How can a binder grip a surface where oily side chains lie among charged and polar ones? Burying the former is favorable, but covering the latter costs them their water unless new partners are supplied. The target here, a bacterial OB-fold nucleic acid binding domain-containing protein, poses this problem with a helix bearing proline and aromatic rings beside largely polar loops and strands.

Target sequence: MKKSLISLFSMLIMSFSVHATEARIEAYKAPFHVGETVMACGKVAQVSQGKKSQYLNLDKSYPNQTLTILIWNRNLKPFEERFGKLDNLEDQKICVRGKITEYKNKLQIQVSNPQYLRLMK

The binder is a 119-residue nanobody, which starts as: EVQLLESGGGEVQPGGSLRLSCAASGFTFSRSWMSWYRQAPGKQREWVSVITDSGGFNYAESVKGRFTISRDNAKNTLYLQMSSLRAEDTAVYYCAKYSFAGTGIVIYWGQGTLVTVKP

Residues are numbered sequentially along each chain, not by an antibody scheme. Every structure and effect described here comes from computational prediction, not measurement. Each variant makes a change to the best design so far and is compared with it.

## Variant 1: G104E

Could G104E, in the binder's CDR3 loop, weaken the interaction with the target?

Result: Yes, it is predicted to weaken it greatly. The glycine only grazes target K60, N64, Q65 and T66, and with glutamate the binder cannot be placed reliably. The loop may need glycine's small size or its backbone freedom.

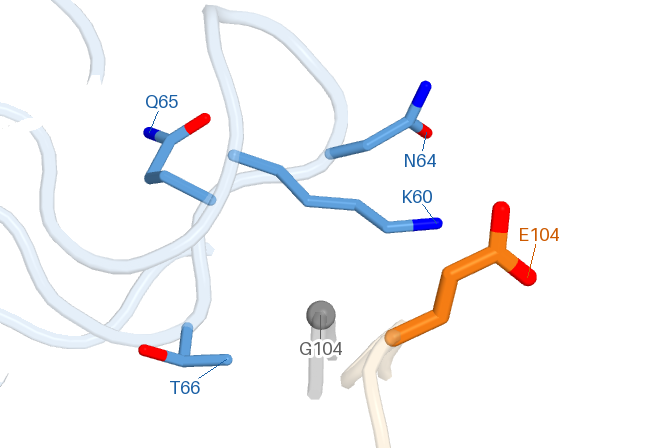
G104E near target K60, N64, Q65 and T66, with the old residue gray, the new one orange and the target's residues blue. In every panel, a dashed line is a polar contact in that particular model; a bond that most other predictions lack is treated as absent in the text.

## Variant 2: I107L

What consequence does I107L, in CDR3, have for binding?

Result: Predicted binding becomes weaker. The binder's isoleucine rests against target L107, whereas leucine yields no dependable binding geometry. These side chains are isomers, so the position of the branch probably matters.

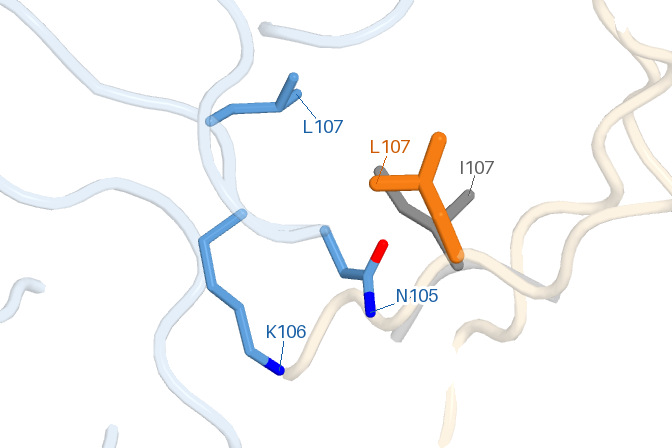
Binder change I107L beside target N105, K106 and L107.

## Variant 3: G104R

Does G104R, in CDR3, leave the target bound more firmly?

Result: No, far less firmly, by prediction. Glycine's light contact with target K60, N64, Q65 and T66 gives way to an uncertain complex. Since both charges fare badly, crowding or backbone strain is a likelier cause than electrostatics.

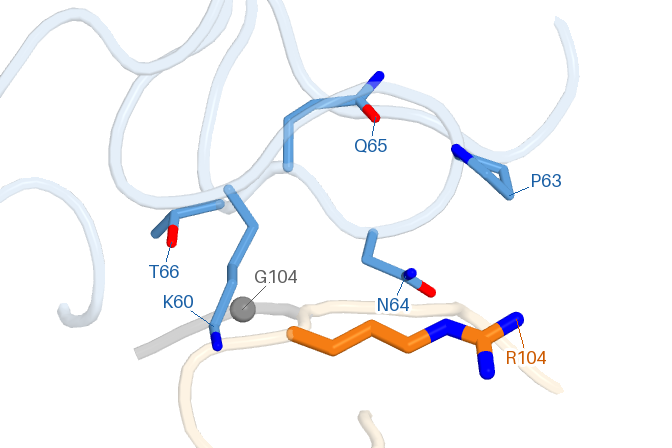
G104R near target K60, P63, N64, Q65 and T66.

## Variant 4: V106N

Could V106N, in CDR3, weaken the interaction?

Result: Unlikely; it is predicted to strengthen it, and the change is kept. Valine hardly reaches target N64, but asparagine hydrogen-bonds to target N64 and K106. The backbone of binder I105 also gains a hydrogen bond to that lysine. An amide can both donate and accept hydrogen bonds, which plausibly suits these polar neighbors.

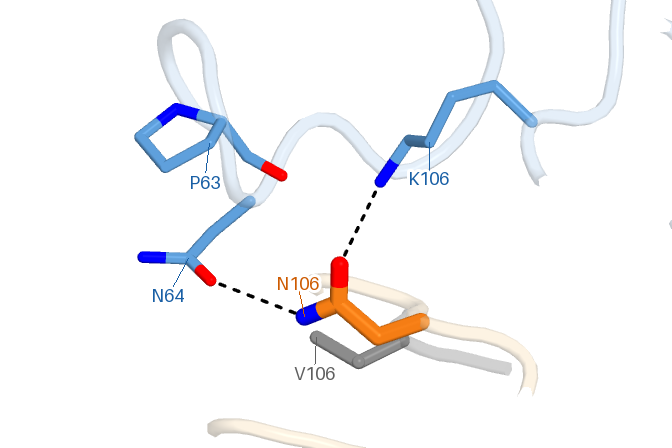
V106N with target P63, N64 and K106.

## Variant 5: I107L

With binder N106 in place, what does I107L do to binding?

Result: Modelled binding becomes weaker, so isoleucine stays. It lies against target N105 and L107 in this design, while leucine keeps only the contact with N105. Isoleucine's shape seems better at reaching the target's hydrophobic side chain.

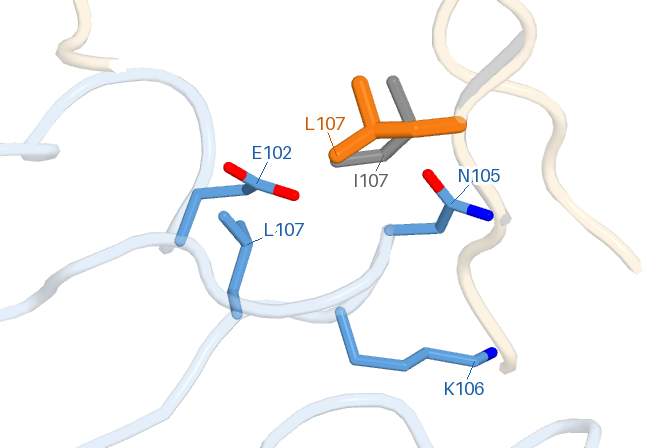
Binder change I107L with target E102, N105, K106 and L107.

## Variant 6: V50E

Is the target held more firmly after V50E, in CDR2?

Result: No, the predicted hold is much looser. Valine sits against F32 on the target's helix, and glutamate leaves the binder without a reliable placement. Burying a charge beside that nonpolar ring is probably costly.

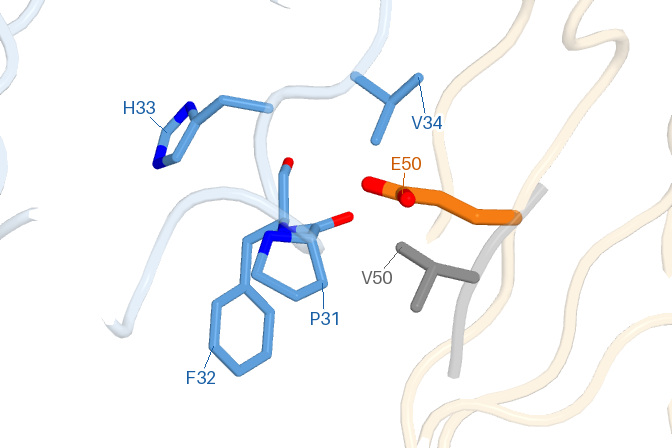
V50E near target P31, F32, H33 and V34.

## Variant 7: V50Q

Could V50Q, at the same CDR2 position, weaken the interaction?

Result: Yes, a large loss is predicted. Valine's contact with target F32 again gives way to an uncertain complex. Glutamine is neutral, so charge alone cannot explain both results; the position seems to prefer something compact and nonpolar.

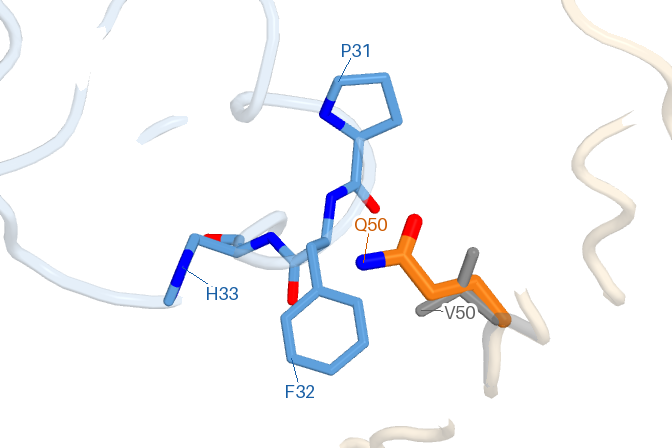
V50Q laid onto the earlier design's pose, near target P31, F32 and H33.

## Variant 8: I105Y

What consequence does I105Y, in CDR3, have for binding?

Result: Computed binding becomes far weaker. Isoleucine nestles among target Y28, P31 and T66 while its backbone hydrogen-bonds to target K106. No trustworthy arrangement emerges with tyrosine, whose rigid ring may be too large for this space.

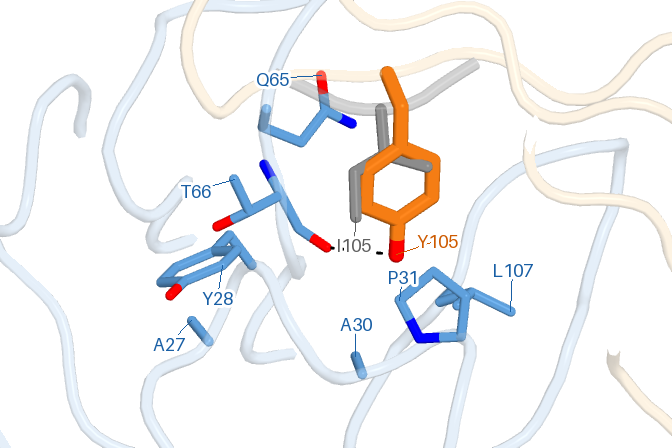
I105Y among target Y28, P31, T66 and their neighbors.

## Variant 9: T52S

Does T52S, in CDR2, give a firmer grip than the best design so far?

Result: No, the predicted grip is less firm. Serine, like threonine, contacts target F32, but binder N58 stops packing against that ring, while binder W33 gains contact with target Y28. Threonine's extra methyl group may help organize the packing around F32.

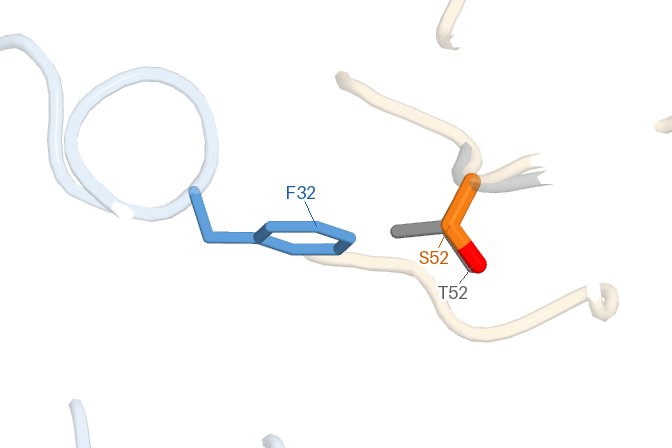
T52S beside target F32, with the old binder laid onto the new pose.

## Variant 10: T103W

Could T103W, in CDR3, weaken the interaction?

Result: Yes, it is expected to weaken it sharply. Threonine leans on target D59, and its backbone hydrogen-bonds to target T66. Tryptophan loses these interactions and merely brushes target Y28, D59, K60 and T66. Its bulk may keep the loop from settling.

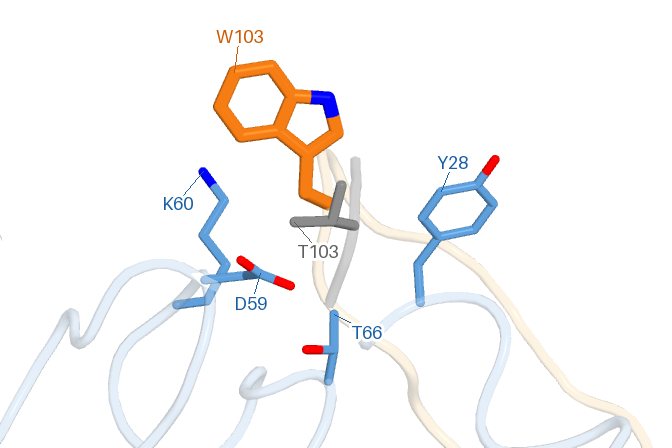
T103W near target Y28, D59, K60 and T66.

## Variant 11: Y98F

How does Y98F, in CDR3, affect binding?

Result: Predicted binding becomes weaker. Either ring rests on target P31, but binder Y37 loses its packing against target E102, and binder R45 its salt bridge to that glutamate. The backbone hydrogen bond from binder I105 to target K106 also disappears. Tyrosine's hydroxyl may help orient the binder, though the local contacts do not show how.

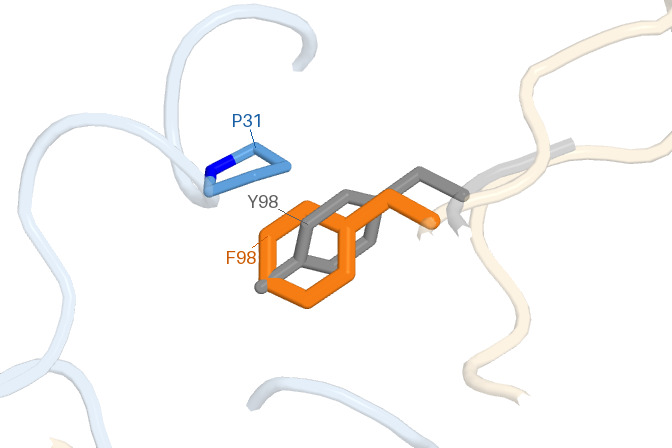
Y98F beside target P31.

## Variant 12: N58H

Does N58H, in CDR2, leave the target bound more firmly?

Result: No, much less firmly in the prediction. Histidine preserves asparagine's packing on target F32 and its hydrogen bond to target E36, but loses the hydrogen bond to the F32 backbone. A new backbone hydrogen bond from binder G104 to target T66 apparently cannot compensate, suggesting that the amide's precise geometry matters.

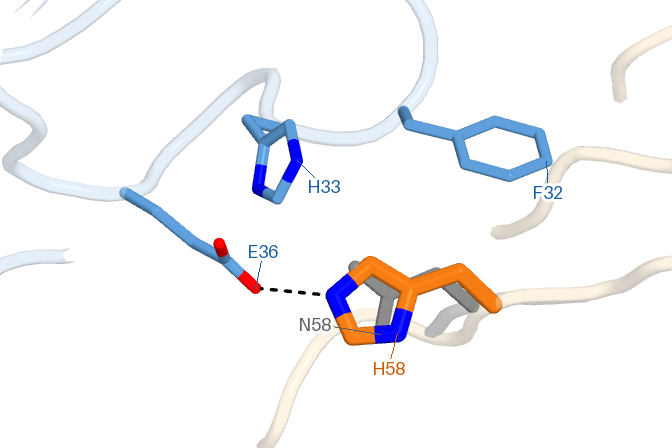
N58H with target F32, H33 and E36.

## Variant 13: F57I

Could F57I, in CDR2, weaken the interaction?

Result: Unlikely; stronger binding is predicted, and the change is carried forward with V106N. Phenylalanine and isoleucine both only skim target F32, so the contacts do not explain the gain.

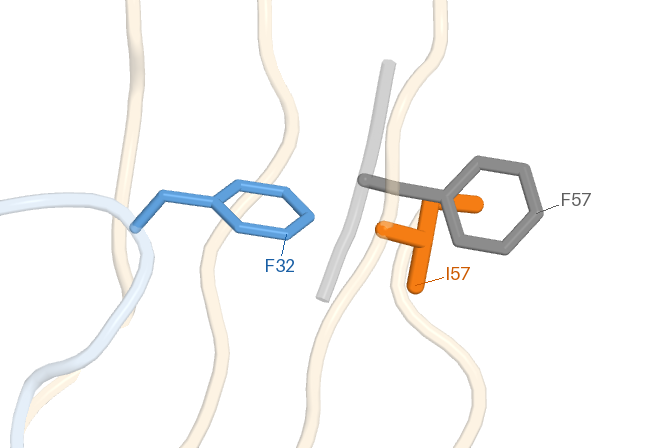
F57I near target F32.

## Variant 14: G104L

What does G104L, in CDR3, do to binding?

Result: Modelled binding becomes far weaker. Glycine lightly touches target K60, N64 and T66, while leucine leaves the binder's placement in doubt. A nonpolar side chain thus fails as the charged ones do, supporting the idea that this position needs glycine's size or flexibility.

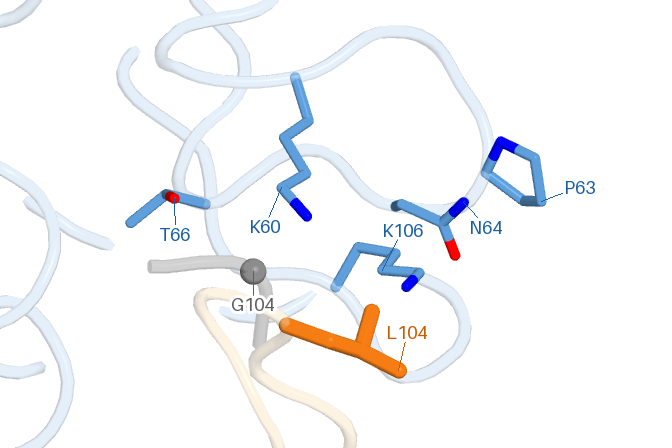
G104L near target K60, P63, N64, T66 and K106.

## Variant 15: N58W

Is the target bound more firmly after N58W, in CDR2?

Result: No, predicted binding is far weaker. Asparagine hydrogen-bonds to target E36 and the backbone of target F32, whereas tryptophan gives no convincing complex. Its large indole probably cannot fit where the small amide does.

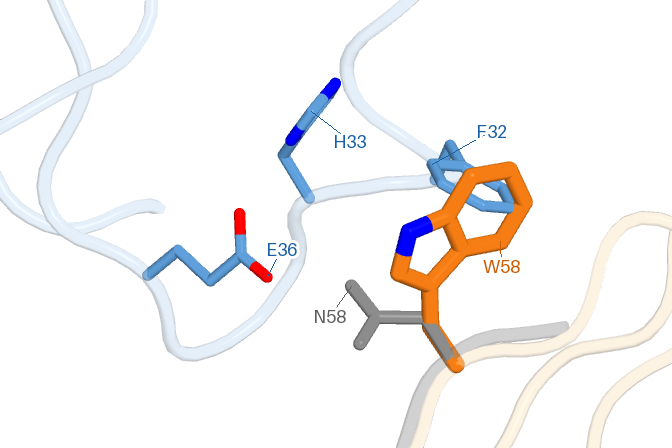
N58W laid onto the earlier design's pose, near target F32, H33 and E36.

## Variant 16: T103G

Could T103G, in CDR3, weaken the interaction?

Result: Unlikely; it is predicted to strengthen it, and the change is kept. Glycine gives up threonine's packing on target D59 and its backbone hydrogen bond to target T66, retaining only glancing contacts. However, the backbone of binder G102 now hydrogen-bonds to target K60. Given tryptophan's result, a small, flexible residue may let the loop seat better.

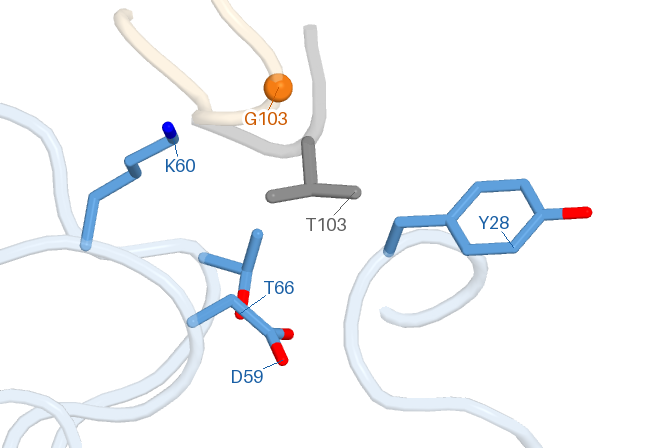
T103G near target Y28, D59, K60 and T66.

## Variant 17: N58F

What consequence does N58F, in CDR2, have for binding?

Result: Computed binding becomes much weaker, and asparagine stays. Phenylalanine's side chain cannot reproduce the hydrogen bonds to target E36 and the F32 backbone, and no reliable complex emerges. Every ring tried here does badly, which suggests that both size and hydrogen-bond geometry count.

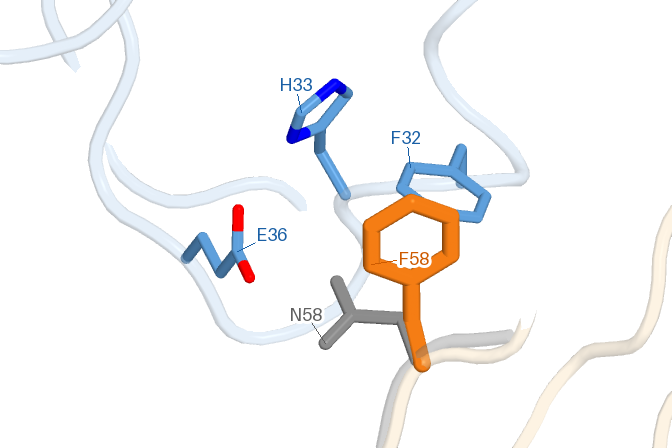
N58F laid onto the earlier design's pose, near target F32, H33 and E36.

## What this target wants

The best design overall combines V106N, F57I and T103G. It is predicted to bind far better than the start, with a confidently modelled interface.

Final sequence: EVQLLESGGGEVQPGGSLRLSCAASGFTFSRSWMSWYRQAPGKQREWVSVITDSGGINYAESVKGRFTISRDNAKNTLYLQMSSLRAEDTAVYYCAKYSFAGGGINIYWGQGTLVTVKP

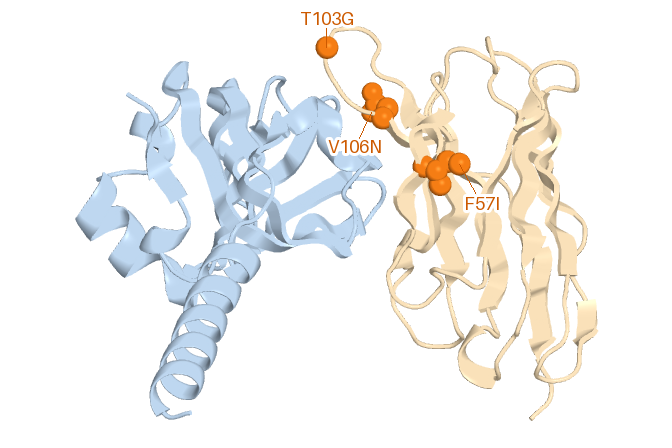
The final complex, with the target pale blue, the binder pale orange and the side chains that differ from the start as orange spheres.

The predictions favor close packing over the target's helix. Binder W33, Y98, F100 and I105 cover target P31, while binder W33, V50, T52 and N58 surround target F32. Among the residues compared, the binder does best with compact valine at 50, threonine at 52, isoleucine at 57 and 105, tyrosine at 98 and a hydrogen-bonding asparagine at 58.

Along the target's polar loops and strands, the predictions favor a CDR3 with glycine at 103 and 104, an amide at 106 to meet target N64 and K106, and isoleucine at 107 against target L107. The binder's framework adds contacts from Y37, R45 and W109 around target E102 and N105, from Q44 to target Y103 and from W47 to target V34, though no variant tests these.

In the binder, the predictions argue against long polar side chains at 50, rings at 58, bulk at 103 or 105, and replacing glycine at 104. Even conservative swaps deserve caution: removing a methyl at 52, dropping a hydroxyl at 98 or moving a branch at 107 each weakens predicted binding.